A nanobody against the LigA domain of a ring-cleavage dioxygenase

A methionine sits on a helix in the middle of this binding site, its flexible, greasy side chain surrounded by small alanines and serines. It belongs to our target, a LigAB LigA subunit domain-containing protein from Burkholderiaceae, annotated as an extradiol ring-cleavage dioxygenase. The binder is a nanobody of 122 residues. All the structures and binding effects here come from computer prediction, with nothing measured at the bench.

Target sequence: MAASLDDMALSDEERGKLKALGVSTPFALLSMRRASTEAFDAHIGSARADTIAAQAETLLTDEERDRLSRPAPRLGSLGARLPRKPK

Starting nanobody: QVQLVESGGGLVQAGGSLRLSCAASGLVSRINAMGWFRQAPGKEREFVAAILRDGSTIYADSVKGRFTISRDNSKNTQYLQMNSLKPEDTAVYYCAAVALDPDDPGYFIEYWGQGTQVTVSS

Numbering runs sequentially along each chain, without an antibody scheme. In the starting model, the nanobody's CDR1 and CDR2 loops lie near target A20, L21 and H43. CDR3 covers the helix bearing the methionine, M32, and reaches target R67 and L75. The framework joins in, with F47 against target E38 and W112 hydrogen bonded to the backbone of target L75. Every mutation is in the nanobody, and each mutant is built on, and compared with, the best design so far.

Problem: What does V98G+G106N do in CDR3?

Solution: It brings a large predicted loss. V98 rests against target M32, and glycine removes that side chain, while asparagine adds bulk where G106 skims target F27, A28 and S31. The mutant cannot be placed reliably, so its contacts are unknown and either change could be responsible.

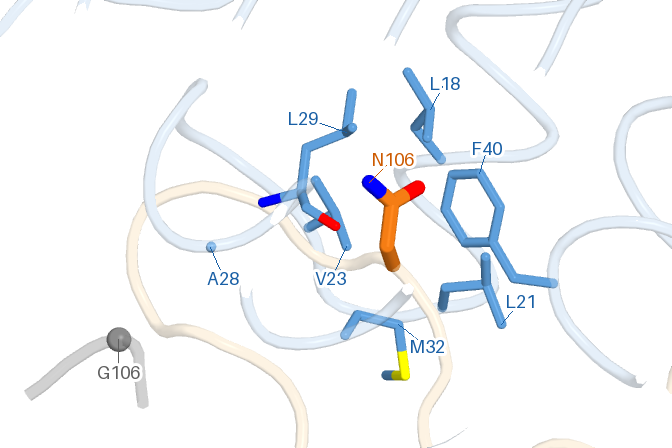
G106N laid onto the earlier pose near target L21, A28 and M32, with the old side chain gray, the new one orange and target residues blue. The close-ups each come from a single predicted structure, whose polar contacts are dashed; the text goes by what most predictions agree on, which may be fewer bonds.

Problem: How does D104H+I109P, also in CDR3, fare?

Solution: It is predicted to bind far worse. D104 forms a salt bridge with target R67, which histidine's mostly neutral ring cannot reproduce. I109 touches target P73 and L75, and proline would constrain the backbone there. Both are plausible costs, though no trustworthy pose emerges.

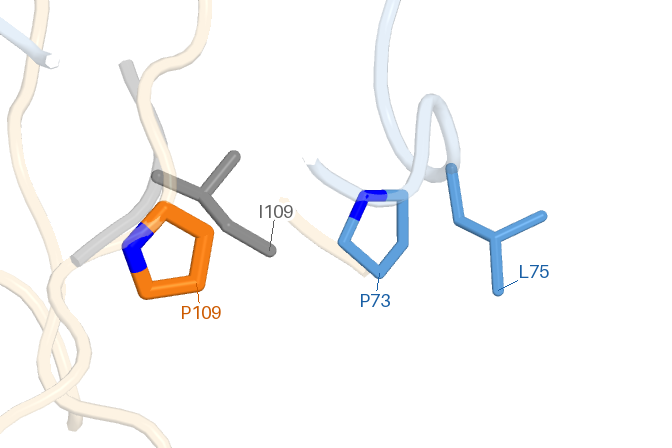
I109P beside target P73 and L75.

Problem: What about L52P+G106L+Y107L+Y111T, spanning CDR2 and CDR3?

Solution: These mutations are predicted to impair binding severely. L52 meets target A20, L21 and H43, and Y111 meets target L75. Y107 lies among target F27, R34, L68 and P73 and hydrogen bonds to R34, which a leucine side chain cannot do. With G106 enlarged too and the pose unresolved, the blame cannot be divided.

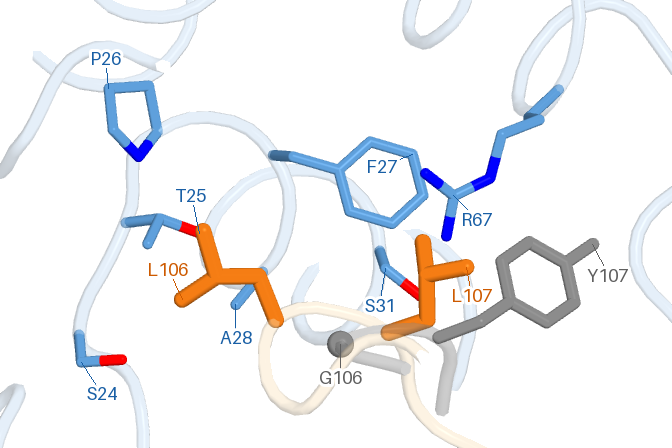
Y107L and G106L laid onto the earlier pose near target F27, S31 and R67.

Problem: Does S56K+F108Y, in CDR2 and CDR3, change the picture?

Solution: The result is a predicted loss. S56 only grazes target A20, whereas F108 sits against target A28, S31 and M32, with a backbone hydrogen bond to S31. Tyrosine's hydroxyl may be awkward in that largely nonpolar spot, but the mutant's placement is uncertain and the lysine could also matter.

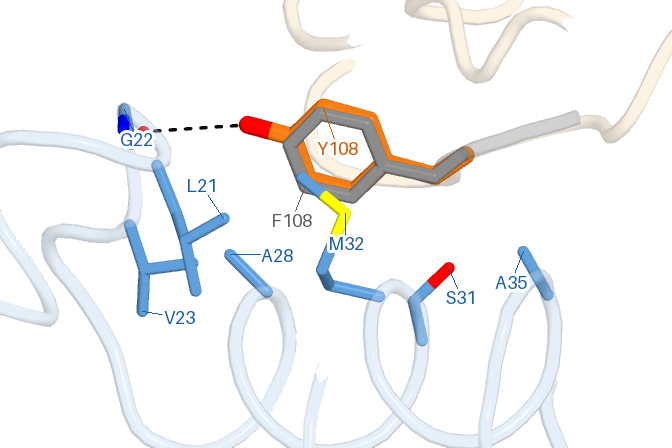
F108Y near target A28, S31 and M32.

Problem: What happens with N32Y+S56T, in CDR1 and CDR2?

Solution: This mutant is predicted to bind better. N32's hydrogen bond to the backbone of target L21 gives way to a tyrosine lying against target L21 and G22. A glycine leaves its backbone exposed, a suitable surface for a flat ring. T56 just brushes target H43. Binder F108 also reaches target G22, while binder L52 and D54 lose target A20. The ring seems the likelier contributor, though it is not tested alone. Both mutations are carried forward.

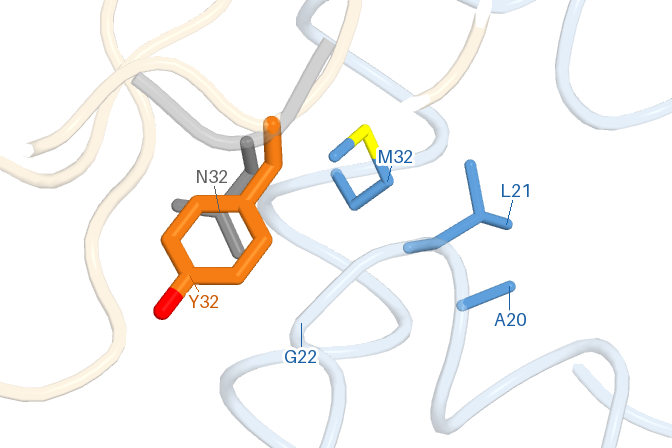
N32Y beside target A20, L21, G22 and M32.

Problem: How does CDR3 respond to D104E+I109Y?

Solution: Predicted binding is much worse. Yet E104 keeps the salt bridge to target R67 and adds one to target K85, Y109 touches target P73 as well as the L75 that isoleucine met, and binder D54 regains target A20. These contacts do not explain the loss.

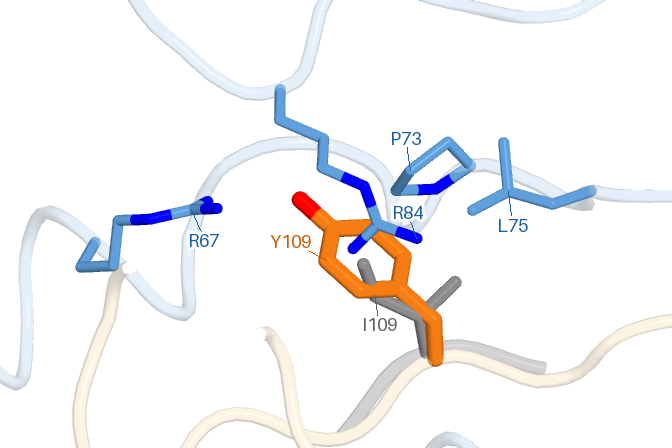
I109Y near target R67, P73, L75 and R84.

Problem: What comes of I58L+F108T, in CDR2 and CDR3?

Solution: A large predicted loss follows, with no dependable pose. I58, against target A42 and H43, changes only in shape. F108 trades a ring spanning target G22, A28, S31 and M32 for a small polar group, chemically the more drastic step.

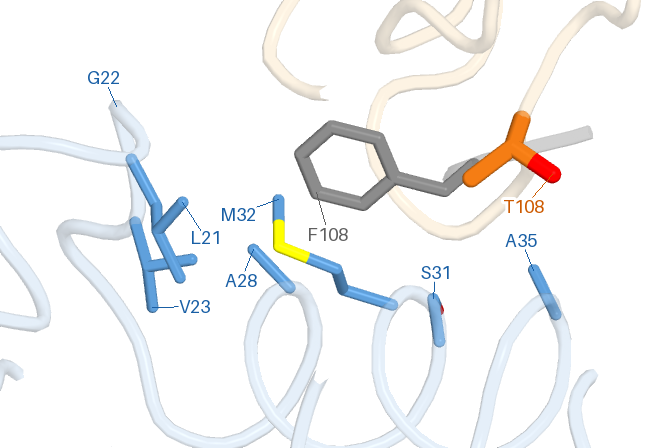
F108T near target G22, A28, S31 and M32.

Problem: What if all three loops change, with Y32I+R53T+I58Q+G106N?

Solution: The combination is predicted to bind far worse. It removes the ring against target L21 and G22, puts a polar amide in place of I58 near target A42 and H43, and enlarges G106. R53 has only a glancing contact with target A20. Without a credible pose, no single cause stands out.

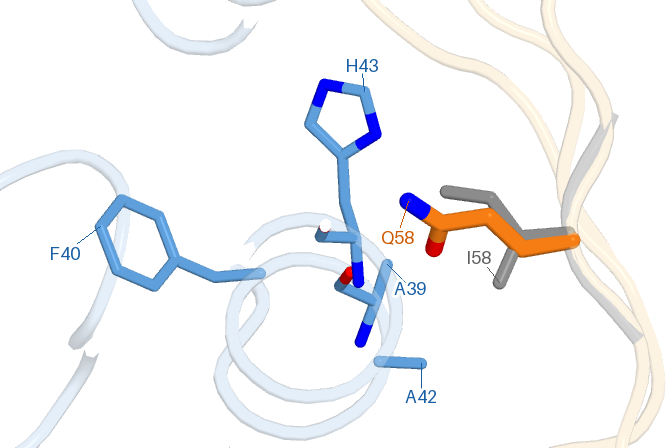
I58Q laid onto the earlier pose near target A39, F40, A42 and H43.

Problem: Where does A50Q+Y107G+F108L+Y111L, in CDR2 and CDR3, lead?

Solution: It leads to a large predicted loss, and the nanobody shifts. Q50, formerly an alanine grazing target A39, hydrogen bonds to target S36 and touches target L78. However, G107 loses the hydrogen bond to target R34, L108 keeps target S31 and M32 but loses G22 and A28, and L111 lets go of target L75. Binder F47 also leaves target E38 and A39. The new contacts apparently cannot make up for stripping CDR3 of its rings.

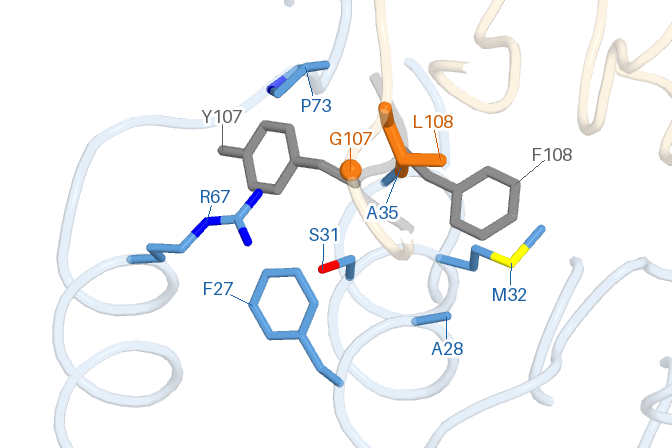
F108L and Y107G near target F27, S31, M32 and P73.

Problem: How does T56L+I58N+V98L+F108M do in the same two loops?

Solution: It is predicted to impair binding heavily, leaving the pose undetermined. Near target H43, position 56 grows and position 58 turns polar. V98 and F108 both contact target M32, and their replacements stay hydrophobic but change shape, so greasiness alone may not be enough there.

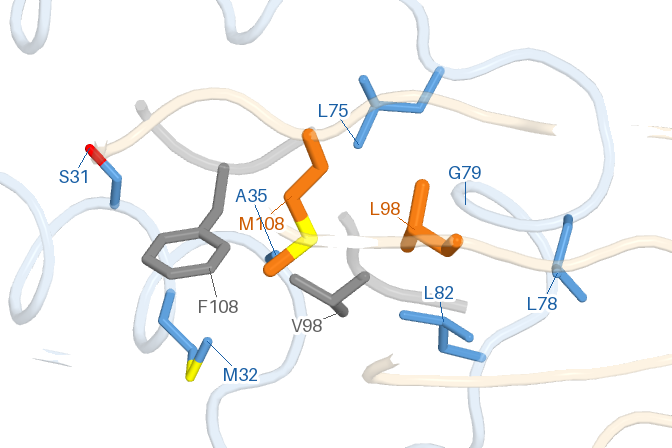
F108M and V98L near target S31, M32, A35 and L75.

Problem: What is the effect of the all-nonpolar set L52I+I58L+F108I+I109P?

Solution: The predicted loss is large. The CDR2 swaps rearrange branches near target L21, A42 and H43. In CDR3, the ring over target M32 disappears and proline replaces the isoleucine against target L75. Those look more disruptive, but there is no reliable structure to check.

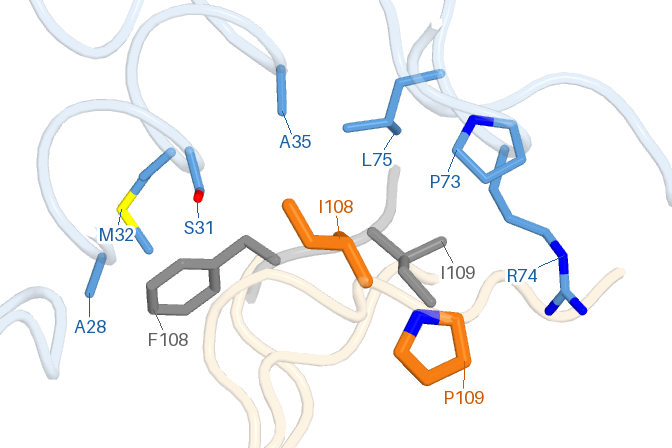
F108I and I109P near target S31, M32, P73 and L75.

Problem: What does D104E+E110M do to CDR3?

Solution: It gives a predicted gain. The longer E104 keeps the salt bridge and lies against target R67, which binder Y107 now also touches and hydrogen bonds to. M110 meets target S36, giving up E110's contacts with target A35 and K85 and its backbone hydrogen bond with target L75. Both mutations are kept, with the credit unresolved. Since D104E also appears beside I109Y, that earlier loss probably involves the tyrosine.

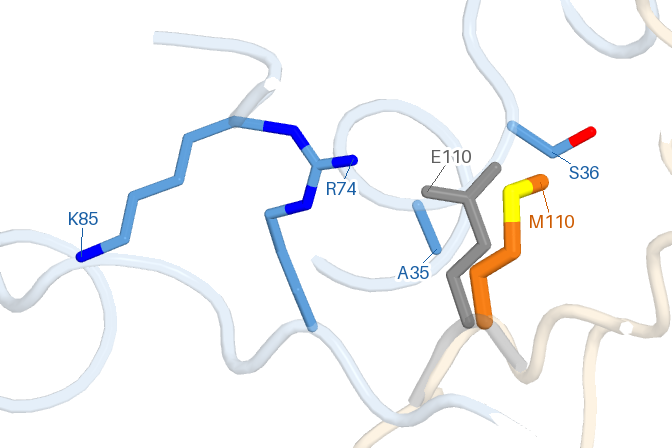
E110M near target A35, S36, R74 and K85.

Problem: How does the same loop take E104R+G106V?

Solution: This mutant is predicted to bind much worse and has no settled pose. Arginine replaces the acid facing target R67, presumably turning attraction into repulsion. Valine may also crowd target F27, A28 and S31, or resist a bend that glycine allows.

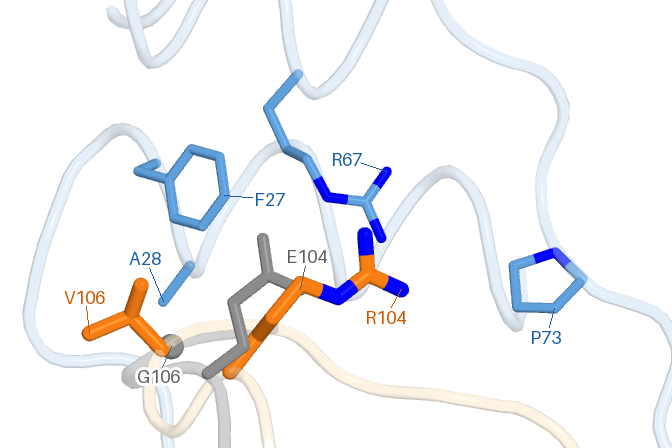
G106V and E104R laid onto the earlier pose near target F27, A28, R67 and P73.

Problem: What about the neighboring CDR3 pair Y107I+F108N?

Solution: Here the predicted loss is severe, and the model cannot settle on a complex. Isoleucine cannot make Y107's hydrogen bonds to target R34 and R67, and asparagine is a small, polar substitute for the ring against target M32. Only these rings change, which suggests that at least one is important.

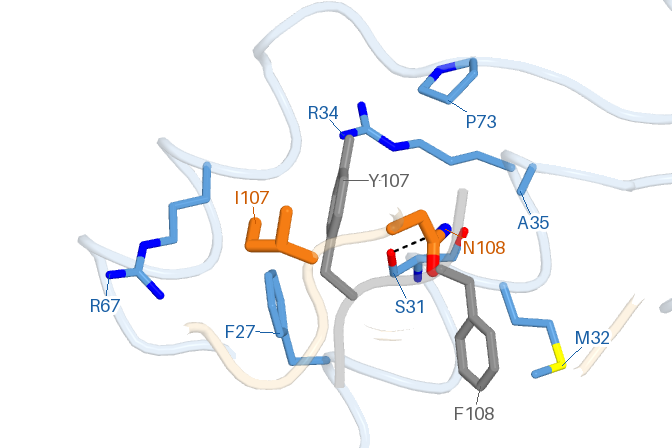
F108N and Y107I near target F27, M32, R34 and R67.

Problem: What follows from A33I+T56V+I58L+L100E, across all three loops?

Solution: The set is predicted to improve binding. A33 has no lasting target contact, but I33 reaches target L21, M32 and A39, a hydrophobic patch suited to its branched chain. L58 touches target A42 along with A39 and H43. V56 still only brushes target H43, and position 100 stays clear of the target.

Elsewhere, binder F37 meets target E38, and binder R45 no longer sits near the like-charged target R74, although Y107 loses its hydrogen bond to target R67. Filling space at position 33 is an attractive but unisolated explanation. All four mutations are carried forward, and the earlier losses involving I58L now look more attributable to its companions.

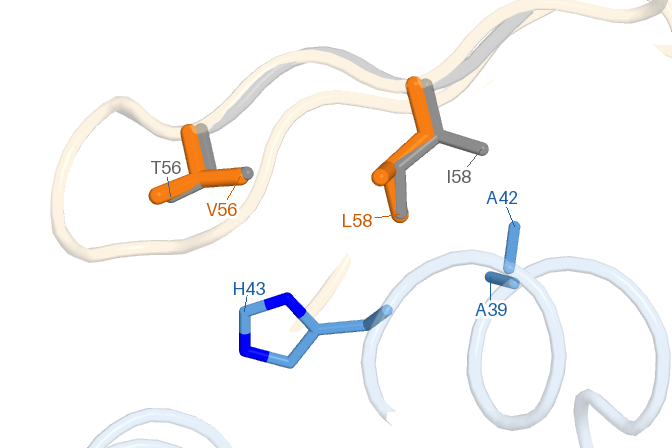
I58L and T56V beside target A39, A42 and H43.

Problem: How does G106A+Y107W fare in CDR3?

Solution: It is predicted to bind far worse. A106 sits closer against target F27 and A28 than glycine and makes a backbone hydrogen bond to target S31. W107 still touches target F27, R67 and L68, but loses target P73 and contacts target R34 without a hydrogen bond. The missing hydroxyl may matter, as may glycine's backbone freedom.

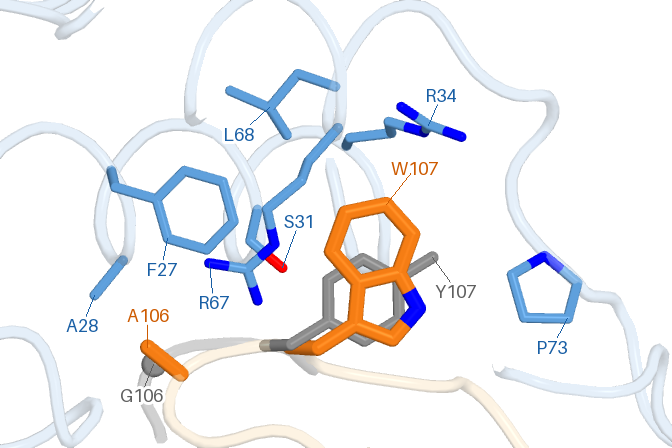
Y107W and G106A near target F27, S31, R34 and R67.

Problem: What does I33G+L52F do in CDR1 and CDR2?

Solution: A large predicted loss results. G33 gives up target L21, M32 and A39, and binder F37 loses target E38. F52 keeps leucine's contacts with target L21 and H43 and adds A39. This fits a useful role for I33, though the larger ring could carry its own cost.

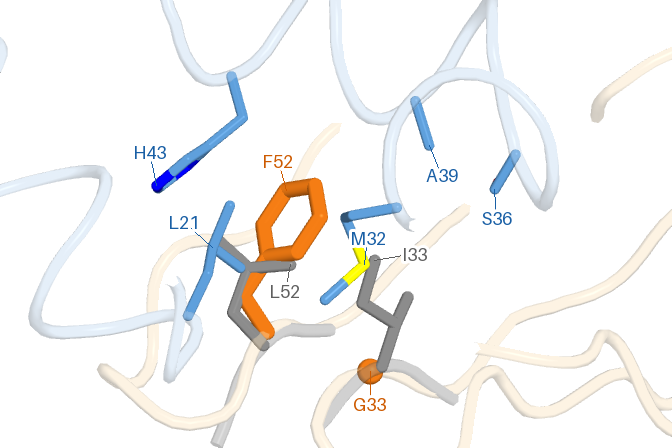
L52F and I33G near target L21, M32, A39 and H43.

Problem: What happens in CDR3 with P105Y+Y107D?

Solution: The pair is predicted to impair binding greatly, and the pose moves. Position 105 goes from skimming target F27 to skimming target R67. D107 makes a salt bridge with target R34 and a hydrogen bond to target S31 and keeps F27, but loses target R67, L68 and P73. A charge pair apparently cannot offset losing both the broad ring and proline's stiffness.

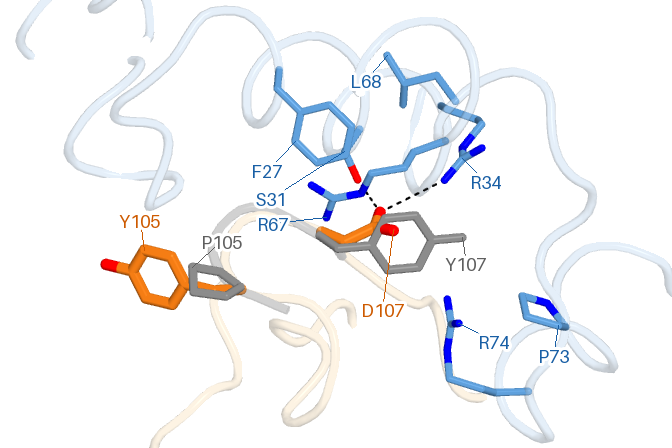
Y107D and P105Y near target F27, S31, R34 and R67.

Problem: How does Y32W+I33R+G106L+F108I, in CDR1 and CDR3, turn out?

Solution: It shows a large predicted loss, without a reliable pose. Arginine brings charge to the hydrophobic patch of target L21, M32 and A39, and tryptophan enlarges the ring by target G22. G106 grows and F108 loses its ring as well, so several causes are possible.

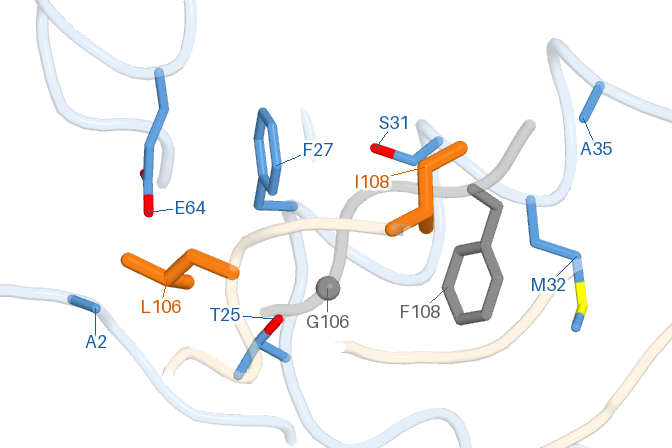
F108I and G106L near target F27, S31, M32 and A35.

The best design overall carries N32Y+A33I+S56V+I58L+L100E+D104E+E110M. It is predicted to bind far better than the starting nanobody, and its interface is modelled with confidence.

Final nanobody: QVQLVESGGGLVQAGGSLRLSCAASGLVSRIYIMGWFRQAPGKEREFVAAILRDGVTLYADSVKGRFTISRDNSKNTQYLQMNSLKPEDTAVYYCAAVAEDPDEPGYFIMYWGQGTQVTVSS

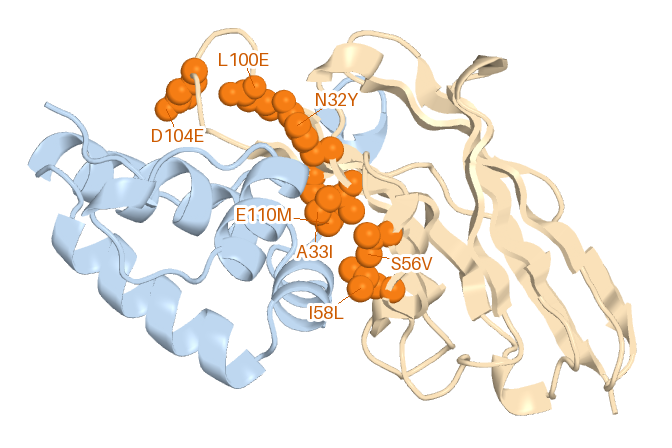
The whole final complex, with the target pale blue, the nanobody pale orange and side chains that differ from the start as orange spheres.

So what does this target want? The predictions favor hydrophobic cover around target L21 and M32, supplied by an aromatic ring at binder position 32, isoleucine at 33, valine at 98 and phenylalanine at 108. Leucines at 52 and 58 extend that cover to target H43. They also favor tyrosine at 107, lying against target F27, L68 and P73 while hydrogen bonding to R34, and an acid at 104 facing target R67. Binder I109, Y111 and the W112 backbone hold target L75, with M110 beside target S36.

The predictions argue against replacing G106, Y107 or F108, putting proline or tyrosine at 109, removing the acid at 104, and using glycine or arginine at 33. Every mutant with such a change is predicted to bind worse, though each carries other mutations too, so these are patterns across combinations. Added contacts alone are a poor guide: the favored designs keep the core of CDR3 intact and adjust the residues around it.